Side-chain swaps in a minibinder against an HxlR-family regulator

The starting design is a 63-residue minibinder that lays an N-terminal loop and two helices against a mostly helical surface of its target, an HxlR-family transcriptional regulator from Microbacteriaceae. All structures here are modelled, and every effect on binding is a computed judgement of the interface, not a measurement.

Target sequence: MTITDASARRPATPADLSDTAAGFDACDAPPACDVENSEARIVRDLLSRVGDKWSLLVIRMLHEHAMRFTELHRSIDGISHRMLTQTLRNLERDGLVSRTSYPEIPPRVEYAATDLGRSLALPVLGLVEWASANHASITSARDAFDAARD

Starting design: PRYTRNVDPQSDNPYLLLADFVLHLADELGPEALERFRRIARRLRAQGNLEAAEAVEEYLAEQ

The predicted pose of the binder on its target:
Amino acid sequence: MTITDASARRPATPADLSDTAAGFDACDAPPACDVENSEARIVRDLLSRVGDKWSLLVIRMLHEHAMRFTELHRSIDGISHRMLTQTLRNLERDGLVSRTSYPEIPPRVEYAATDLGRSLALPVLGLVEWASANHASITSARDAFDAARD
Amino acid sequence: PRYTRNVDPQSDNPYLLLADFVLHLADELGPEALERFRRIARRLRAQGNLEAAEAVEEYLAEQ
Repeated sequence: MTITDASARRPATPADLSDTAAGFDACDAPPACDVENSEARIVRDLLSRVGDKWSLLVIRMLHEHAMRFTELHRSIDGISHRMLTQTLRNLERDGLVSRTSYPEIPPRVEYAATDLGRSLALPVLGLVEWASANHASITSARDAFDAARD
Repeated sequence: PRYTRNVDPQSDNPYLLLADFVLHLADELGPEALERFRRIARRLRAQGNLEAAEAVEEYLAEQ
């Protein structure tokens, strides 16, 4: 697996927030960048699943046992049928949820979290740790930024 | 299933969404995660993020 490494940037302080990191999308580099950008896009899509509330809630509901669509829809308050359909499709495409069709009459379709989907618990714990450890610093930076824009 | 608290999906508190996910999947994390959760709970309590702190504390109390 190839990972595009942007970790060379130095830690920022609140006073230095005018420094900005270039995004992965600025790909004016030689053709070899195309392979790394494709893998970076896969990683970007997976990271967006961590930030997506419907995706996390679906994986959570599915982590202990498989569920049918209607059962899952009832268990997640406020999700629309269209949103659940799209969320399950995205999670299946990324390998975080599996879909199994049993040959019954009518056919029974069930969804379950995969080992990969459940493994998101560790990186999400890290995000919660980081956020809790840095909450005051982030709040102070936001307050200073907002005050300067008056 | 040891942790049964349900987060309101309409909540504006993304801490609760992330914490809820991790707490329900805590069995994936192994026993060393308990000390990490204790630190998180103390930080959240100290910051006044009481709803998220209570969620983590409830999980810890059941361990």

The binder's first helix sets Leu18, Phe21, Val22, Leu25 and Leu29 along a nonpolar strip that includes target Leu56, Ile59, Ala121, Val124, Leu125 and Val128. Alongside, binder Asp20 and Glu28 form salt bridges with target Arg60 and Arg118. The second helix covers the target from Leu125 to His135, while Pro9 in the binder's loop rests against target Trp54, Leu57 and Asp77. Each variant is made from the best design so far, called the parent, and compared with it. Swaps always refer to binder positions.

The variant with P9E, Q10Y and L29F ranks far worse than the starting design. Glu9 gives up the proline's packing and its backbone hydrogen bond to target Lys53, though Tyr10 reaches target Leu57. Phe29 touches the same residues as the leucine did. The loosened loop is therefore the likelier cause, although the swaps are not tested separately.

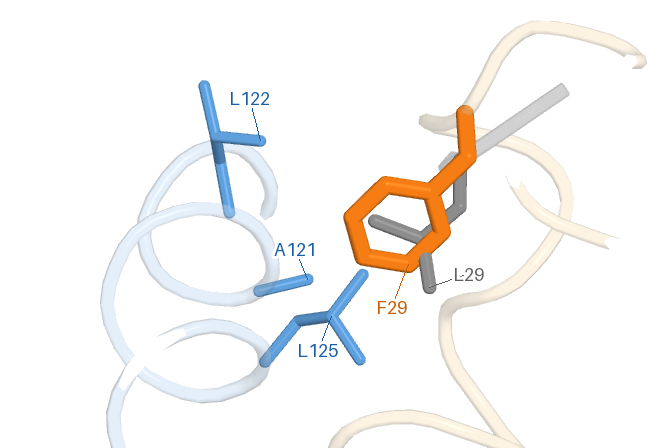
L29F beside target Ala121, Leu122 and Leu125, with the old side chain in gray, the new one in orange and target residues in blue. Dashes in these pictures mark polar contacts in a single prediction; a bond that most other predictions lack is treated as absent in the text.

Together, Y15E, L17A and L25W are predicted to impair binding. Glu15 loses the tyrosine's hydrogen bonds to the backbone of target Ala131 and Ser132, and Ala17 no longer reaches target Lys53. The bulky Trp25 trades target Arg60 for Ile59 and Ala113, which apparently does not offset the losses.

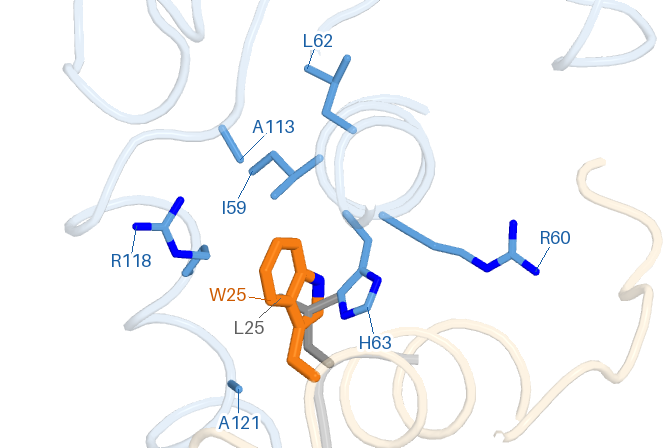
L25W among target Ile59, Arg60, His63, Ala113, Arg118 and Ala121.

With N6E, Y15M and V22M, predicted affinity increases, and this variant becomes the parent. Glu6 turns a hydrogen bond with target Arg60 into a salt bridge. Met15 exchanges the tyrosine's hydrogen bonds for nonpolar contact with target Val128 and Ala131, and Met22 lies on target Leu125 and Val128, where the valine met Val124 and Leu125. Both the charge pairing and the fuller cover of Val128 may contribute.

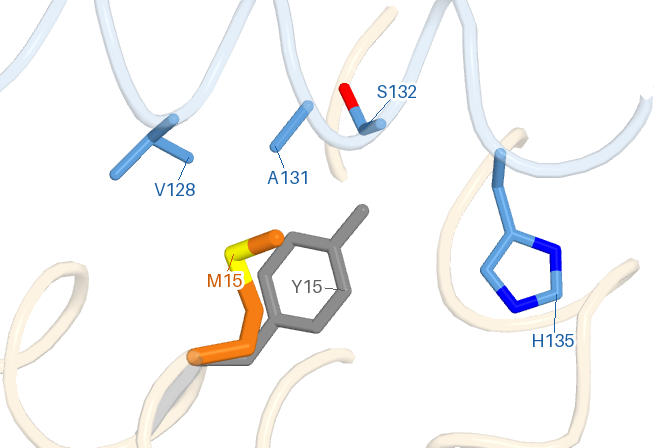
Y15M next to target Val128, Ala131, Ser132 and His135.

Combining A19K, D20G and I40A gives a variant that ranks far worse. It cannot be placed reliably on the target, so only the parent's contacts offer clues. There, Asp20 pairs with target Arg60, Ile40 leans on target Val128 and Glu129, and Ala19 grazes that same valine. Removing the salt bridge and the packing could be costly, as could putting a flexible glycine in a helix or a charge near nonpolar surface.

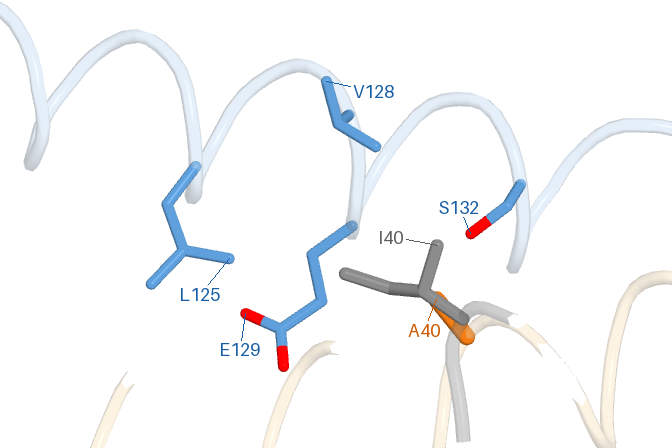
I40A, overlaid on the parent's pose, with target Leu125, Val128, Glu129 and Ser132.

The swaps L18I, L25A and E28V are predicted to be very harmful as a set. Ile18 only brushes the surface where the leucine met target Val124 and Leu127, and Ala25 is too short to fill the space by target His63, Arg118 and Ala121. Val28 still touches Arg118 but cannot pair with its charge. The first helix seems to lose its fit along much of its length.

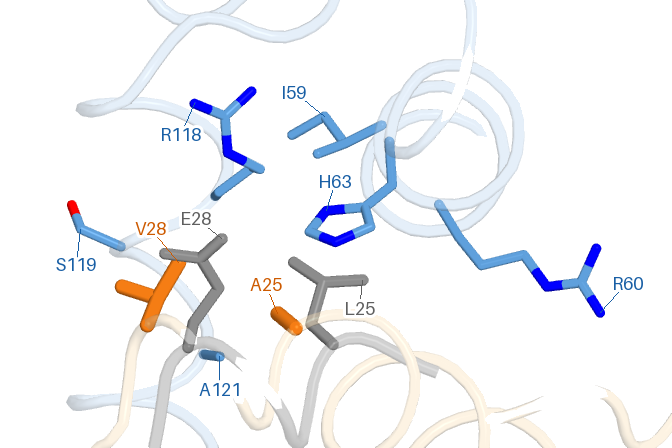
L25A and E28V near target Arg60, His63, Arg118, Ser119 and Ala121.

Predicted affinity decreases sharply with L18M, F37T and I40L. Met18 keeps the leucine's partners and adds target Val128, so its contacts show no obvious fault. In the second helix, however, the small Thr37 hardly reaches target Leu125, which the phenylalanine covered, and Leu40 loses target Glu129. Thinner packing by this helix is a plausible explanation.

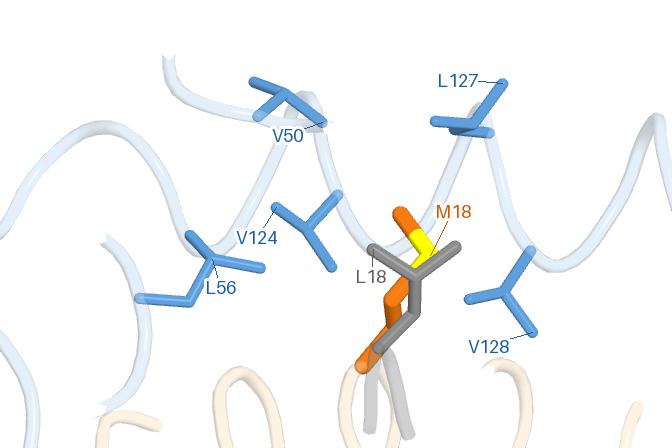
L18M with target Val50, Leu56, Val124, Leu127 and Val128.

A variant carrying L17D, D20E and L25M ranks about level with the parent, which is kept. Asp17 still meets target Lys53, Glu20 preserves the salt bridge to target Arg60, and Met25 holds most of the leucine's contacts. Keeping an acid at 20 and a medium-sized nonpolar chain at 25 appears sufficient here. Binder Glu6 loses its own bridge to Arg60, suggesting that this pairing is not always needed.

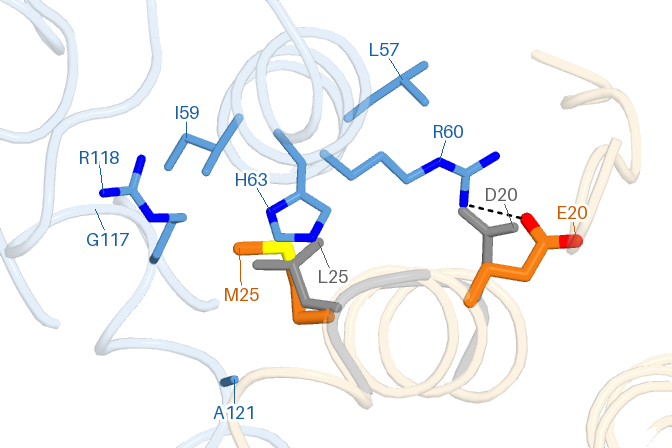
L25M and D20E facing target Leu57, Arg60, His63, Arg118 and Ala121.

D20Y, A33L and Q47N are together predicted to impair binding severely. Tyr20 has no charge to offer target Arg60 and scarcely contacts it, and the binder's loop loses its links to target Arg60, Lys53 and Trp54. Position 33 stays marginal, while Asn47 reproduces the glutamine's contacts. Suspicion falls mainly on the loss of the acid at 20.

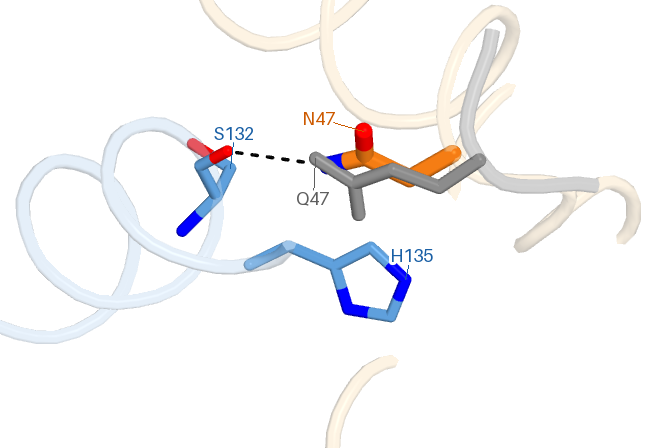
Q47N beside target Ser132 and His135.

The combination of L17H, A19V and Q47N ranks better and is carried forward as the parent. Val19 settles against target Val128, which the alanine only skimmed, and binder Leu44 now reaches target Ser132. His17 stays on target Lys53. Asn47, like the glutamine, hydrogen-bonds to the backbone of target Ser132 and touches His135. The added packing may help, but no swap is isolated. Q47N also appears in the preceding variant, which shows how little one combined result says about a single swap.

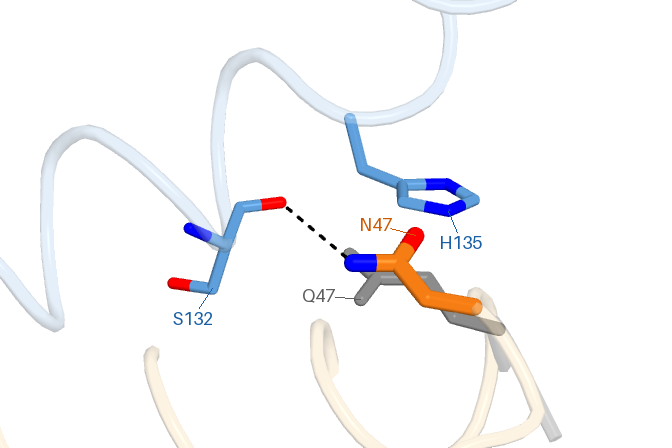
Q47N with target Ser132 and His135.

Introducing E6R, L18T and F21I makes predicted affinity decrease steeply. Arg6 replaces the acid that paired with target Arg60 by a like charge, and finds no lasting partner. Thr18 retains only target Val128, while Ile21 loses the ring's contacts with target Ile59, Leu120, Ala121 and Val124. These smaller, beta-branched side chains probably leave the middle of the nonpolar strip underfilled.

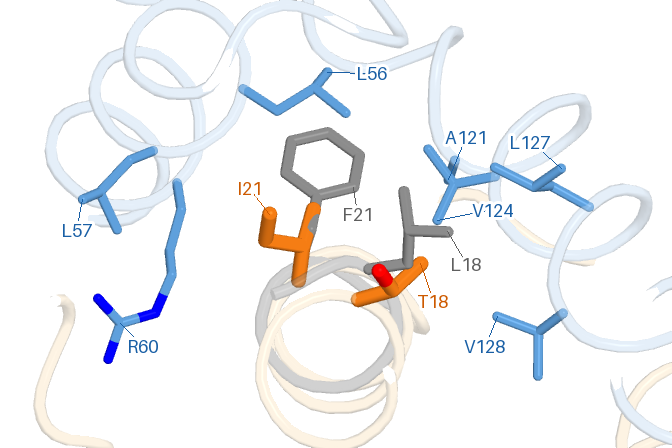
F21I and L18T against target Leu56, Arg60, Ala121, Val124, Leu127 and Val128.

The set L25F, E28M and L29F is predicted to be harmful. Both phenylalanines keep the leucines' partners, and Phe25 adds target Ile59. Met28, however, cannot form the salt bridge with target Arg118, and the bridge from binder Glu6 to target Arg60 also goes. Extra nonpolar bulk seems a poor substitute for these charge pairs.

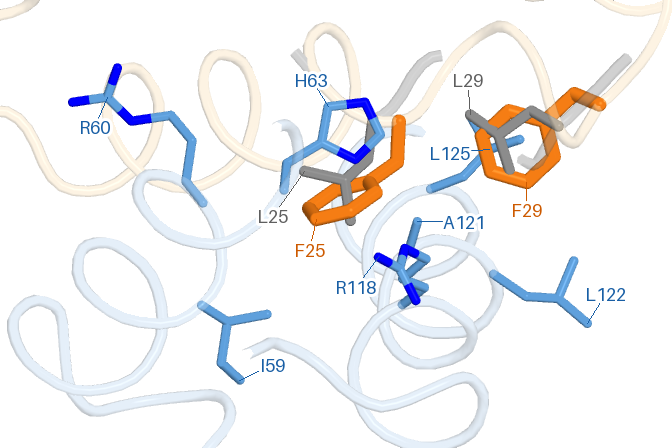
L25F and L29F along target Ile59, His63, Arg118, Ala121, Leu122 and Leu125.

With M15R, F21A and N47A, the design ranks far worse. Ala21 all but vacates the hydrophobic patch that the phenylalanine occupied. Arg15 leaves target Val128 and Ala131 and sits near the like charge of target Arg142, and Ala47 drops the hydrogen bond to target Ser132. Any of these could hurt, though the missing ring echoes the earlier result with isoleucine at 21.

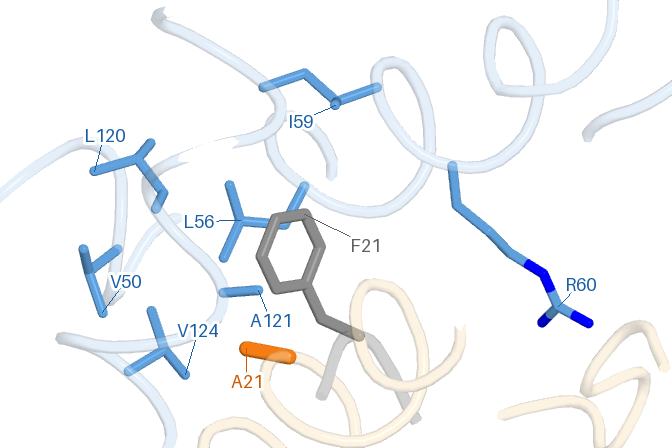
F21A amid target Val50, Leu56, Ile59, Leu120, Ala121 and Val124.

P9M, F21M and E28D bring a large decrease in predicted affinity. Met9 holds only target Leu57, without the proline's backbone hydrogen bond, and Met21 misses target Leu120 and Ala121. Asp28 maintains the salt bridge to target Arg118. Since both methionines are nonpolar, the result suggests that shape and rigidity matter at 9 or 21, in addition to hydrophobicity.

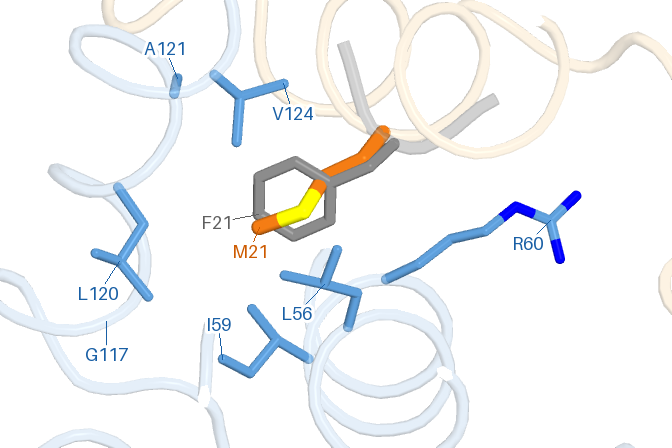
F21M surrounded by target Leu56, Ile59, Leu120, Ala121 and Val124.

Taken together, P1S, M15Y and V19A are predicted to be harmless but no improvement, so the parent stays. Position 1 has no stable contact either way. Tyr15 regains its hydrogen bonds to the backbone of target Ala131 and Ser132, Ala19 lets go of target Val128, and binder Arg39 pairs with target Glu129. The gains and losses may cancel, or each may simply be small.

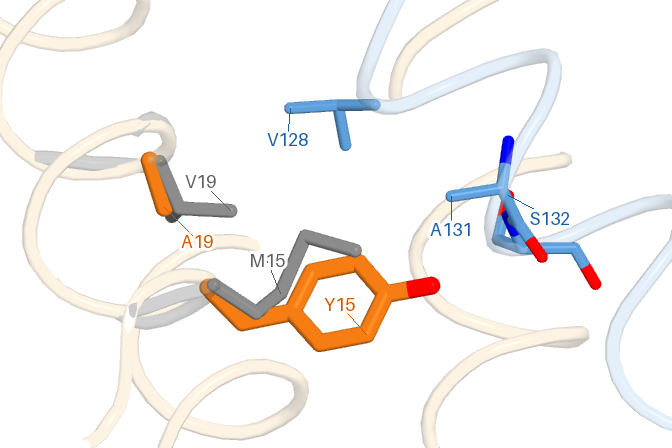
M15Y and V19A by target Val128, Ala131 and Ser132.

The variant bearing L18Y, M22E and A33T ranks worse. Tyr18 leaves target Val124, Leu127 and Val128 for Val50 and Leu56, hydrogen-bonding to the Val50 backbone. Glu22 bonds to the backbone of target Leu125 but brings an acid onto nonpolar surface, and Thr33 makes no lasting contact. The new hydrogen bonds probably do not repay the uncovering of target Val128, which binder Val19 also loses.

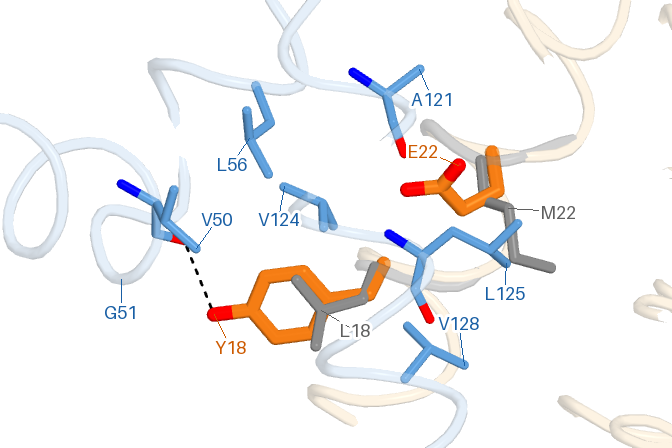
L18Y and M22E with target Val50, Leu56, Ala121, Val124, Leu125 and Val128.

Making P9H, L18W and L25D at once is predicted to impair binding. His9 keeps the backbone hydrogen bond to target Lys53 but loses Trp54 and Asp77. Trp18 retains the leucine's partners and bonds to the backbone of target Val50. Asp25 hydrogen-bonds to target His63 but no longer lies against Arg60. The cost of partly burying this acid, along with the looser loop, may outweigh the new bonds.

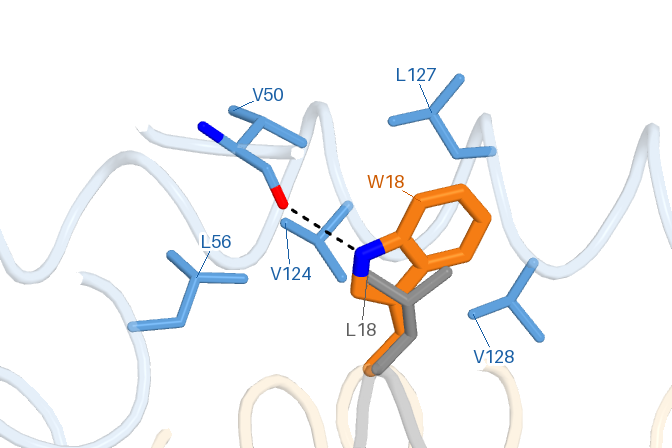
L18W near target Val50, Leu56, Val124, Leu127 and Val128.

For E6A, H17F and I40L, predicted affinity decreases. Phe17 extends from target Lys53 onto Leu56 and Leu57, but Ala6 cannot pair with target Arg60. Leu40 again touches target Val128 without Glu129. Both variants with this leucine fall behind their parents, which hints that isoleucine's shape fits better, although other swaps accompany it each time.

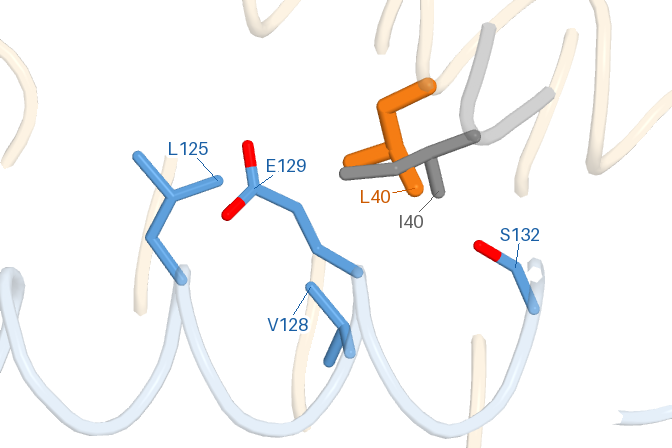
I40L beside target Leu125, Val128, Glu129 and Ser132.

A design with P9K, L18F and F21Y ranks worse than the parent. Tyr21 preserves all the phenylalanine's contacts and adds a hydrogen bond to the backbone of target Gly117. Lys9 comes away from the target, and Phe18 shifts from target Leu127 and Val128 toward Val50 and Leu56. The contacts implicate positions 9 and 18 more than the added hydroxyl at 21.

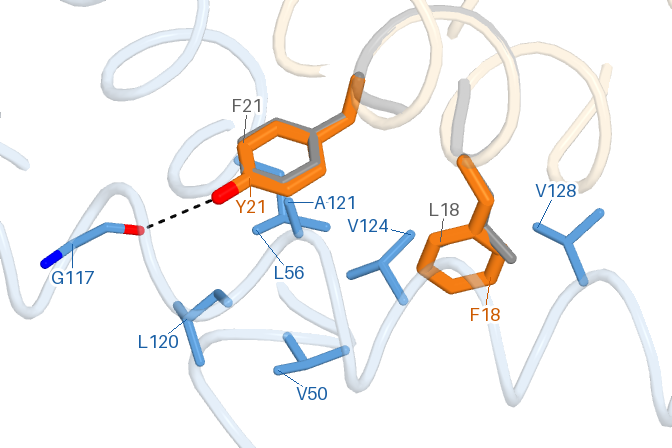
F21Y and L18F among target Val50, Leu56, Gly117, Leu120, Val124 and Val128.

S11I, L25R and L29R are jointly predicted to be harmful. Position 11 remains at the fringe, near target Lys53. Arg25 keeps target His63 and Arg118 but loses Arg60 and Ala121, while Arg29 abandons target Ala121, Leu122 and Leu125. Positive charges are likely a poor match for a nonpolar surface bordered by the target's own arginines.

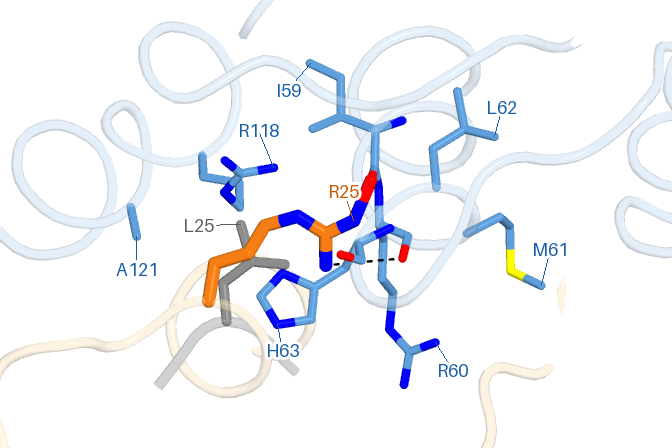
L25R next to target Ile59, Arg60, His63, Arg118 and Ala121.

The best design overall carries N6E, Y15M and V22M together with L17H, A19V and Q47N. It ranks far better than the starting design, and its interface is predicted with confidence.

Final design: PRYTREVDPQSDNPMLHLVDFMLHLADELGPEALERFRRIARRLRANGNLEAAEAVEEYLAEQ

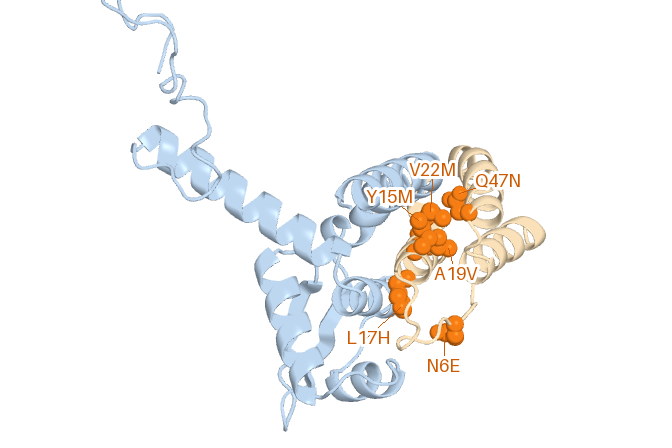
The whole final complex, with the target in pale blue, the binder in pale orange and side chains that differ from the start as orange spheres.

Because the swaps come in groups, the preference at any one position is an inference. Above all, the predictions favor a closely fitted nonpolar face on the binder's first helix. That means leucine at 18, an aromatic ring at 21 (phenylalanine is the best supported), leucine or methionine at 25, and leucine at 29. Around target Leu125 and Val128, they favor further cover from binder Met22, Phe37 and Ile40, with either Met15 and Val19 or Tyr15 and Ala19. In the loop they favor Pro9, since every variant that replaces it ranks lower.

At the edges, the predictions favor acids facing the target's arginines: aspartate or glutamate at binder position 20 for Arg60, perhaps supported by Glu6, and glutamate at 28 for Arg118. An amide side chain at binder position 47 keeps the hydrogen bond to target Ser132. The changes to avoid are shrinking the central nonpolar residues, placing charges at 15, 22, 25 or 29, and removing the acid at 20. Larger rings at 18, 25 or 29 also appear only in variants with lower predicted affinity, even where they add contacts.